Side-chain swaps in a minibinder against an alcohol dehydrogenase domain protein

The starting design is a helical minibinder of 65 residues, modelled against an alcohol dehydrogenase catalytic domain-containing protein from Actinomycetes.

Target sequence: MRAVRNSDQGILVTEVDELNGPGVRLSVASVGICGTDVNFAAGGVQGYTYGHEFAGTAADGRSYAVEPTVHCGECGQCRAGHVQRCGAAEQGTLGIFRDGGMCDAMTVPESMLVRLPTGLDVRDACLVEPASVAGHGVRSAALETGERVAVVGGGSVGLLAAAAARQRGFEVDVEVRHRHQRIAAERLEAGTAAGAYDVVIDAAGSEAGLTRCAELARPGGRVVLLGVYQHTVPIPGIVSLLRTRI

Starting binder sequence: DIEKIMKEAKEDAEEAIKNKDPKMLAKAYDKMVDELDEKKKDYNPAQIRFIKGIYFLWFILKWFS

Modelled complex:
Amino acid sequence: MRAVRNSDQGILVTEVDELNGPGVRLSVASVGICGTDVNFAAGGVQGYTYGHEFAGTAADGRSYAVEPTVHCGECGQCRAGHVQRCGAAEQGTLGIFRDGGMCDAMTVPESMLVRLPTGLDVRDACLVEPASVAGHGVRSAALETGERVAVVGGGSVGLLAAAAARQRGFEVDVEVRHRHQRIAAERLEAGTAAGAYDVVIDAAGSEAGLTRCAELARPGGRVVLLGVYQHTVPIPGIVSLLRTRI
Amino acid sequence: DIEKIMKEAKEDAEEAIKNKDPKMLAKAYDKMVDELDEKKKDYNPAQIRFIKGIYFLWFILKWFS
């Protein structure tokens, strides 16, 4: 089968054997790319198939999004619903130092599958993971009528955060770096970030992005952090003070 | 149960979309989240998080389609 892996020559489509094991075989229909994948690829990280945001269809025609956190489904923690406390869950995430879903097919344990409702296209369902981050983050931001909102970052999380704010009836501006991201932001009726904002949503996951959030936030404004950074990024002086308040 | 929460959330969202009312849609999402959070004691928290993501995504795609 085809799989997307990194190499000394960069990211390549590579022929690999299917891994057989217990679980449900999915024909992979969609896979997401996030900033972590881009950074790892640029850093030469190899030895596994990429993709931790993916969805597929089983042989019976049922479609699933995949929870990529590895867990056994059988221990006391898993049976009590605490998969993040499973010993196996601490060993990794599918598509991060472990074979993931950027491939033609993957066998996934049933405990890691979440069935898609009728009407959600499996080709969009790779967005489920970034959607959970964005939906939670914007809800937790507690936006109030009259607040000016900006989003920094035009990847999946950033665009979904902008969509969440728009869906709640807020005007939102988005700062993006690429033309395709600008086109997507325009489909959400989101403007270009300019001026000062009451709420700035950081969806970039970089030192430059966090610095930009601090520049866009008005005095007394707030920055809402989304997602997980790979490591602590050095931040200019005033931005460091903002991290201690968040 | 969770299936009942999800059915009601879908119906509430479809009504909000029909009325083109973003506040109604936000209330439908927030109600679903609150009800699912009450189930975390009885269900897998990671699956609950994913279910919220699935239905949020469904709401967004329907809203902007």
């Amino acid at each position: 089968m085809r799989a997307v892996r990194n190499s000394d020559q960069g990211i390549l489509v590579t022929e690999v054997d299917e891994l057989n094991g217990p679980g449900v075989r999915l024909s992979v229909a969609s896979v997401g790319i996030c900033g972590t994948d881009v950074n790892f690829a640029a850093g030469g990280v190899q030895g596994y198939t990429y993709g931790h945001e993916f969805a597929g269809t089983a042989a019976d025609g049922r479609s699933y999004a995949v929870e990529p956190t590895v867990h056994c489904g059988e221990c006391g923690q898993c049976r009590a619903g605490h998969v993040q406390r499973c010993g196996a869950a601490e060993q990794g995430t599918l598509g991060i130092f472990r074979d993931g879903g950027m491939c033609d097919a993957m066998t996934v344990p049933e405990s890691m599958l979440v069935r898609l409702p009728t009407g959600l296209d499996v080709r969009d369902a790779c967005l489920v993971e970034p959607a959970s981050v964005a939906g939670h983050g914007v809800r937790s931001a507690a936006l109030e009528t009259g607040e000016r909102v900006a989003v920094v970052g035009g990847g999946s999380v950033g665009l979904l955060a902008a969509a969440a704010a728009r869906q709640r009836g807020f005007e939102v501006d988005v700062e993006v770096r690429h033309r395709h991201q600008r086109i997507a932001a325009e489909r959400l009726e989101a403007g270009t970030a300019a001026g000062a904002y009451d709420v700035v949503i950081d969806a970039a996951g970089s030192e430059a992005g966090l610095t930009r959030c601090a520049e866009l936030a008005r005095p007394g404004g707030r920055v809402v952090l989304l997602g997980v950074y790979q490591h602590t990024v050095p931040i200019p002086g005033i931005v460091s003070l903002l991290r201690t308040r968040i | 149960d969770i299936e009942k929460i999800m059915k009601e959330a879908k119906e509430d969202a479809e009504e909000a979309i029909k009325n083109k009312d973003p506040k109604m849609l936000a209330k439908a999402y927030d109600k679903m989240v609150d009800e699912l959070d009450e189930k975390k004691k009885d269900y897998n928290p990671a699956q609950i998080r994913f279910i919220k993501g699935i239905y949020f995504l469904w709401f967004i795609l329907k809203w902007f389609s």

The binder's third helix supplies most of the interface. Its Phe50, Ile54 and Leu57 cover a largely nonpolar patch that includes target Val114, Leu116, Leu120 and Val128, while its Arg49 pairs with target Glu67 and Glu129. The second helix lies alongside, with Asp30 and Asp34 forming salt bridges to target Arg139, and Asp30 also reaching target Arg168.

All structures and binding outcomes here are computer predictions, not measurements. Each variant is compared with the reference, the best design up to that point.

1. Swapping binder leucine 25 to lysine makes predicted affinity much lower. Both side chains rest against target Gln167 from the second helix, and the variant even adds contacts elsewhere, so the contacts do not explain the drop. Leucine stays.

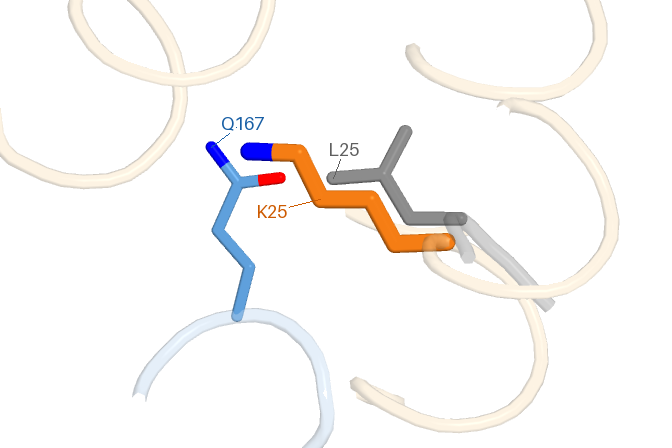
Leucine 25 to lysine beside target Gln167, with the old side chain gray, the new one orange and target residues blue. Dashes in these pictures mark polar contacts in a single prediction; the description keeps to bonds found in a majority of the models.

2. With proline 45 changed to glutamine, computed binding goes up. At the start of the binder's third helix, proline only grazes target Gly81 and His82, whereas glutamine settles against Gly81 and forms a hydrogen bond between the two backbones. Proline has no amide hydrogen to donate, so the benefit may come more from the backbone than from the new side chain. This variant becomes the reference.

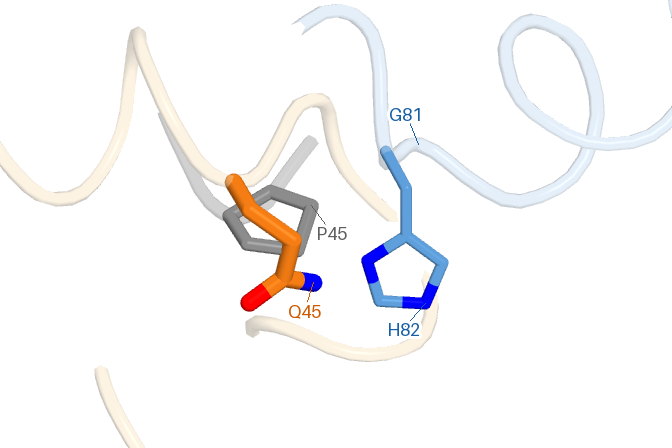
Proline 45 to glutamine, with target Gly81 and His82.

3. Changing arginine 49 to tryptophan gives a variant that ranks higher. The salt bridge from this third-helix position to target Glu129 gives way to a hydrogen bond. Tryptophan also lies against target Ser132, Val133 and His136, and its backbone bonds to Ser132, as does that of binder Gly53. The broader fit plausibly makes up for the lost charge pair, and Trp49 is carried forward.

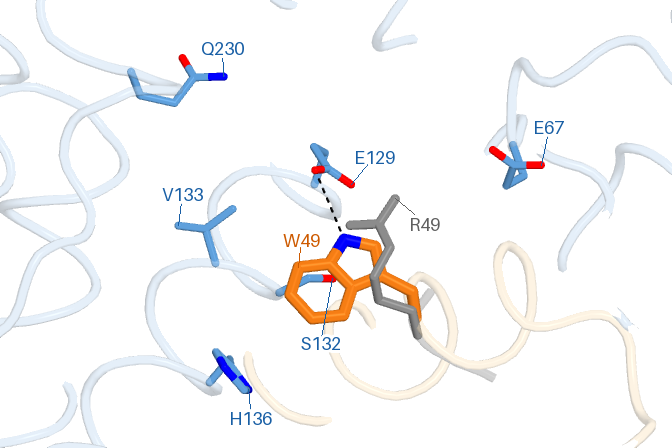
Arginine 49 to tryptophan, with target Glu67, Glu129, Ser132, Val133 and His136.

4. The swap of glycine 53 to tyrosine scores far below the reference. Glycine lets the third helix approach closely enough for its backbone to bond with target Ser132. With tyrosine, the model cannot place the binder reliably, which suggests that there is no room for a large ring. Glycine is retained.

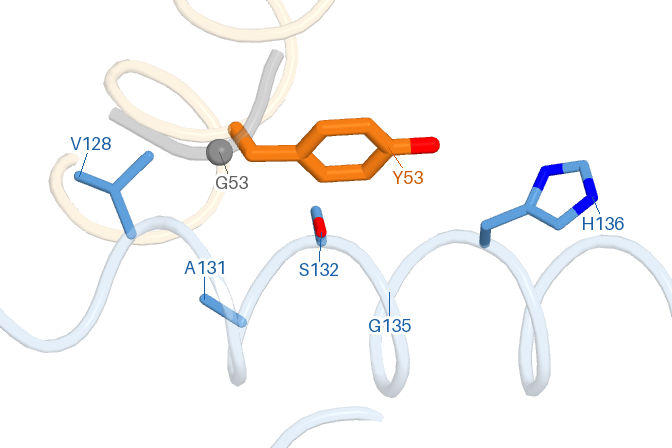
Glycine 53 to tyrosine, with target Val128, Ala131, Ser132, Gly135 and His136.

5. When isoleucine 54 is changed to leucine, computed binding goes down sharply. Leucine keeps this third-helix position's contacts with target Val114, Leu116, Pro117 and Val128, and adds Leu120. Elsewhere, however, binder Tyr29, Gln47 and Ile60 lose their packing against target Arg139, Val114 and Ala164, respectively. Moving the side chain's branch point may shift how the whole binder sits. The reference keeps isoleucine.

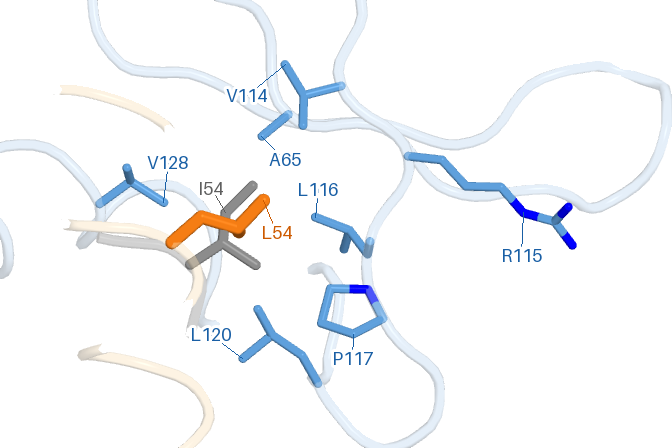
Isoleucine 54 to leucine among target Val114, Leu116, Pro117, Leu120 and Val128.

6. Two third-helix swaps, phenylalanine 56 to leucine and tryptophan 58 to glutamate, together give higher predicted affinity. Leu56 still meets target Ala131 and Ala164 but gives up Ala134 and Gly135. Glu58 touches target Gly119, without tryptophan's reach to Pro117 and Leu120. Binder Phe64 regains a contact with target Leu188, while binder Trp49 loses its hydrogen bond to target Glu129. Smaller side chains may let the helix settle more comfortably, though neither swap can be credited alone. Both enter the reference.

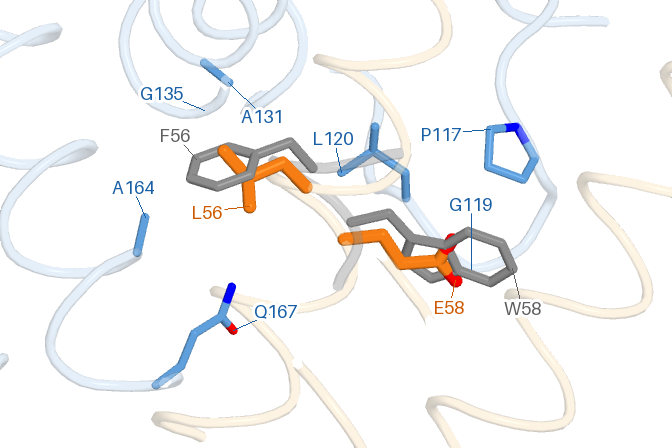
Phenylalanine 56 to leucine and tryptophan 58 to glutamate, with target Pro117, Gly119, Leu120, Ala131, Gly135 and Ala164.

7. Combining aspartate 30 to proline with glutamine 45 to arginine leaves the design far less likely to bind, by the model. In the reference, Asp30 pairs with target Arg139 and Arg168, and Gln45 bonds to target Gly81. The variant has no dependable bound arrangement to compare. Proline removes the negative charge and probably distorts the second helix, making it the likelier cause, but arginine may contribute. Neither is kept.

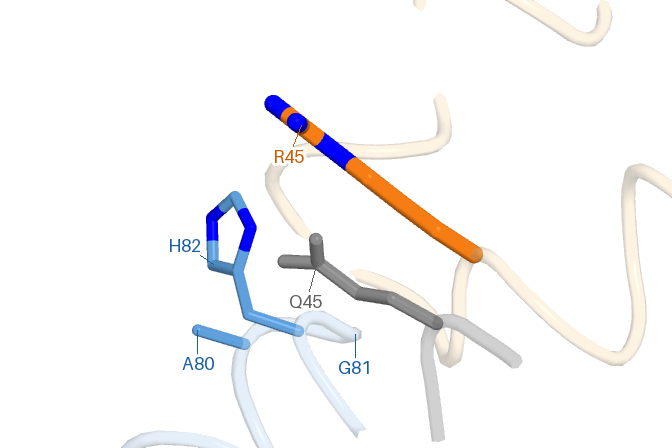
Glutamine 45 to arginine, with target Ala80, Gly81 and His82.

8. The variant with leucine 57 changed to tyrosine ranks lower. From the middle of the third helix, tyrosine still touches target Leu120 and Leu127, reaches Leu160 and forms a hydrogen bond with Asp124, but it leaves Val128. Binder Asn44, Gln47 and Phe50 also lose contacts. Fitting the larger, more polar ring apparently loosens the start of the helix, and Leu57 remains.

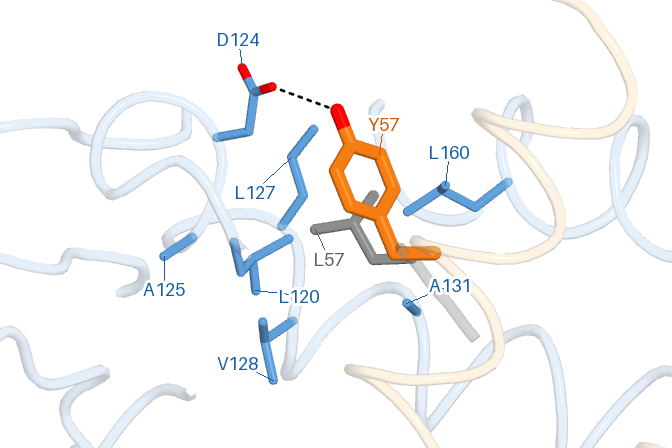
Leucine 57 to tyrosine, with target Leu120, Asp124, Leu127, Val128 and Leu160.

9. Valine 33 to methionine, together with tryptophan 49 to lysine, lowers predicted affinity greatly. On the second helix, methionine leans on target Arg139 as valine does. Lysine forms a salt bridge with target Glu129 and touches Ser132, but loses Val133, His136 and the backbone bond to Ser132. The bond between binder Gln45 and target Gly81 also disappears. These losses may outweigh the new charge pairing, although the effects of the two swaps cannot be separated. The reference is unchanged.

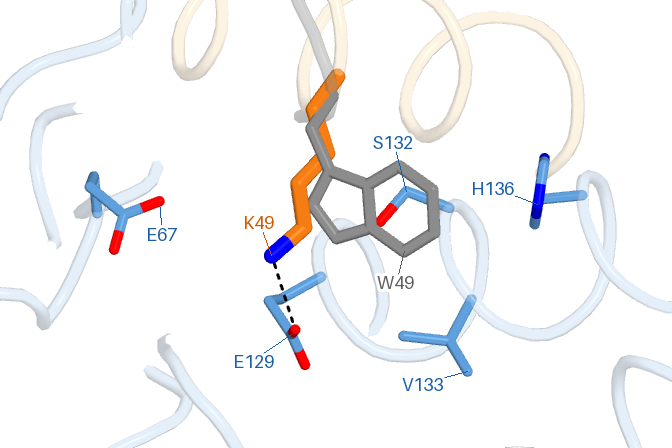
Tryptophan 49 to lysine, with target Glu67, Glu129, Ser132, Val133 and His136.

10. Pairing tryptophan 49 to lysine with glutamate 58 to leucine scores about level with the reference. Lysine touches only target Ser132, and binder Gly53 loses its bond to that residue. Leu58 keeps target Gly119 and adds Leu120. Either leucine offsets a loss at position 49, or lysine costs little there. The comparison casts suspicion on Met33 in variant 9 without isolating it. Neither swap is adopted.

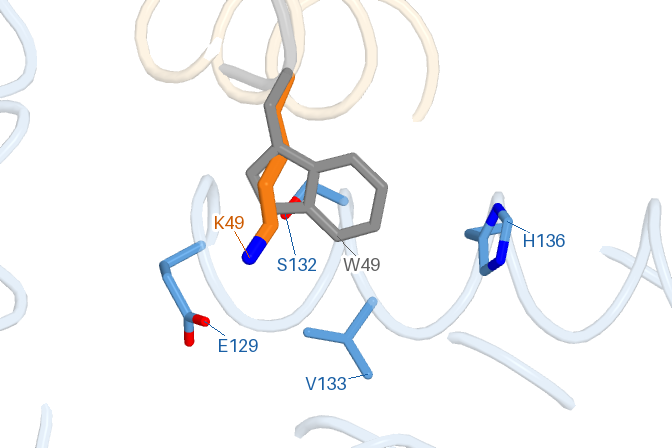
Tryptophan 49 to lysine, with target Glu129, Ser132, Val133 and His136.

11. After alanine 26 to glutamate and glutamate 58 to aspartate, computed binding is essentially unchanged. On the second helix, Glu26 adds a salt bridge to the existing contact with target Arg168, while Asp58 touches target Pro117 instead of Gly119. A salt bridge may barely repay the cost of taking its charges out of water, or the two swaps may cancel. The reference stands.

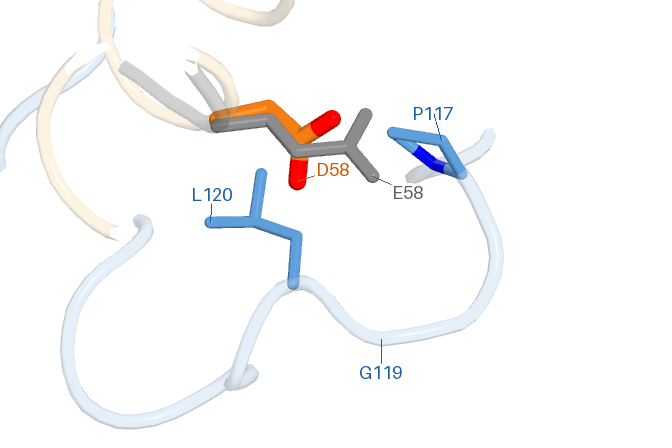
Glutamate 58 to aspartate, with target Pro117, Gly119 and Leu120.

12. Shortening leucine 56 to valine makes the design less likely to bind, by the model. Valine reaches target Ala131 but no longer Ala164, and binder Ile54 loses contact with target Val114. Valine seems too short to span the two alanines, and its branching next to the backbone is also less suited to a helix. Leu56 is kept.

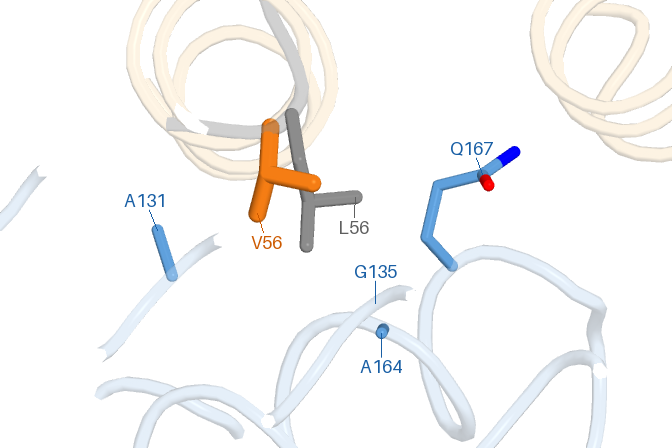
Leucine 56 to valine, with target Ala131, Gly135, Ala164 and Gln167.

13. Glutamine 47 to tyrosine scores below the reference. Near the start of the third helix, glutamine forms hydrogen bonds to the backbone of target Ser111 and Leu113 and rests on Val114. Tyrosine preserves only the Val114 contact, probably because its rigid ring cannot put a polar group where the flexible amide does. Glutamine stays.

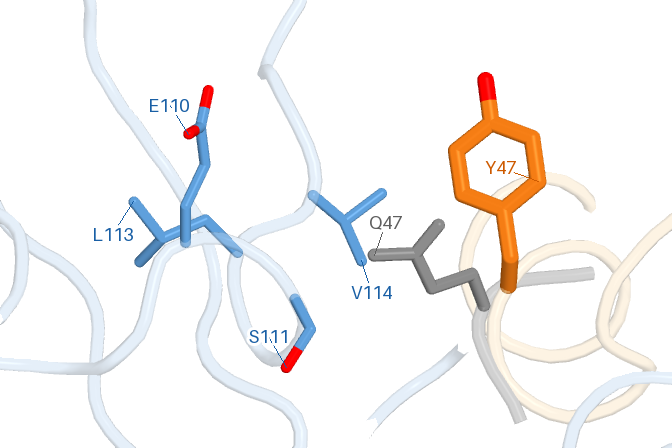
Glutamine 47 to tyrosine, with target Glu110, Ser111, Leu113 and Val114.

14. With tyrosine 29 changed to phenylalanine and glutamine 45 to proline, predicted affinity is lower. Phe29 maintains the second helix's contact with target Arg139. Pro45 still touches target Gly81 but loses the backbone hydrogen bond. That loss fits the reading of variant 2, although removing the tyrosine hydroxyl could also matter. Both swaps are set aside.

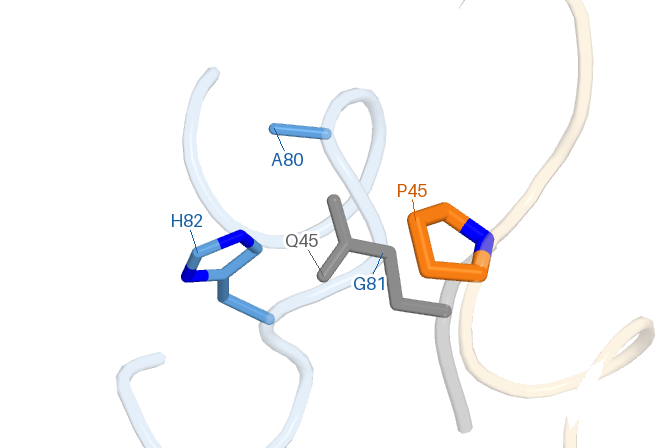
Glutamine 45 to proline, with target Ala80, Gly81 and His82.

15. On swapping leucine 25 to arginine, computed binding goes down. Arginine trades leucine's packing against target Gln167 for a hydrogen bond to that residue's backbone, and binder Tyr55 and Leu56 lose contact with target Pro117 and Ala131, respectively. Since lysine also ranks lower here, a positive charge may be unwelcome near target Arg168. Leucine is retained.

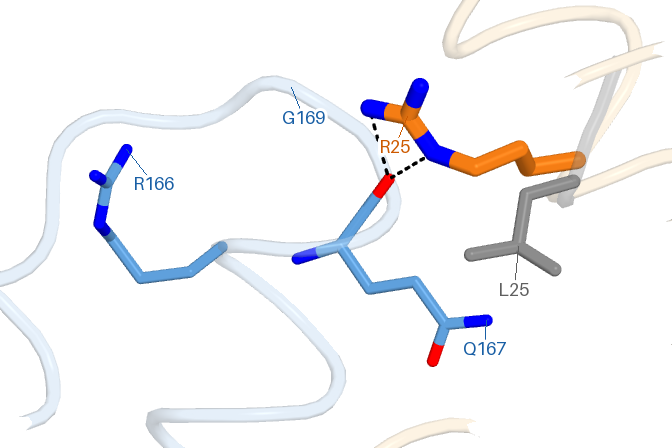
Leucine 25 to arginine, with target Arg166, Gln167 and Gly169.

The best design overall is variant 6, which carries proline 45 to glutamine, arginine 49 to tryptophan, phenylalanine 56 to leucine and tryptophan 58 to glutamate. It ranks far higher than the starting design, and its interface is predicted with confidence.

Final binder sequence: DIEKIMKEAKEDAEEAIKNKDPKMLAKAYDKMVDELDEKKKDYNQAQIWFIKGIYLLEFILKWFS

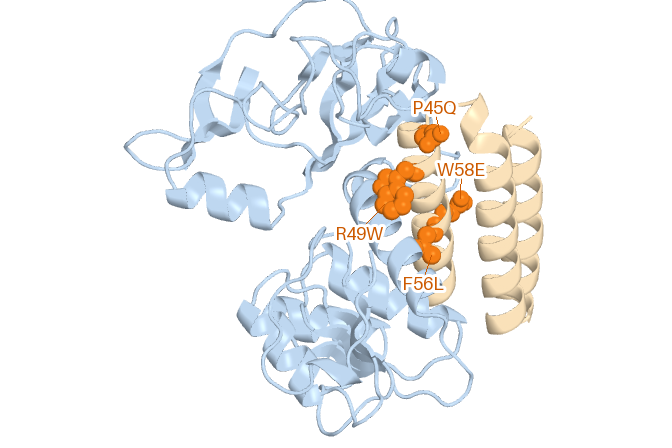
The final complex, with the target pale blue, the binder pale orange and the side chains that differ from the start as orange spheres.

Against this target, the predictions favor a closely seated helix whose Phe50, Ile54 and Leu57 cover the nonpolar patch around target Val114, Leu120 and Val128, with tiny Gly53 beside target Ser132. Near the start of that helix, they favor glutamine over proline at 45 for a backbone hydrogen bond, glutamine at 47 for bonds to the target's backbone, and tryptophan over arginine at 49. Leucine suits binder position 56, while position 58 accepts acidic or nonpolar side chains in the combinations tried. On the second helix, the preferred design keeps nonpolar Leu25 against target Gln167 and acidic Asp30 and Asp34 facing the target's arginines, though neither aspartate is tested alone.

The predictions argue against a positive charge at binder position 25, tyrosine at 47, 53 or 57, leucine at 54 and valine at 56. Proline at 30 and methionine at 33 are suspect, but only from paired swaps. An added contact appears to be worth little if the rest of the binder has to shift to make it.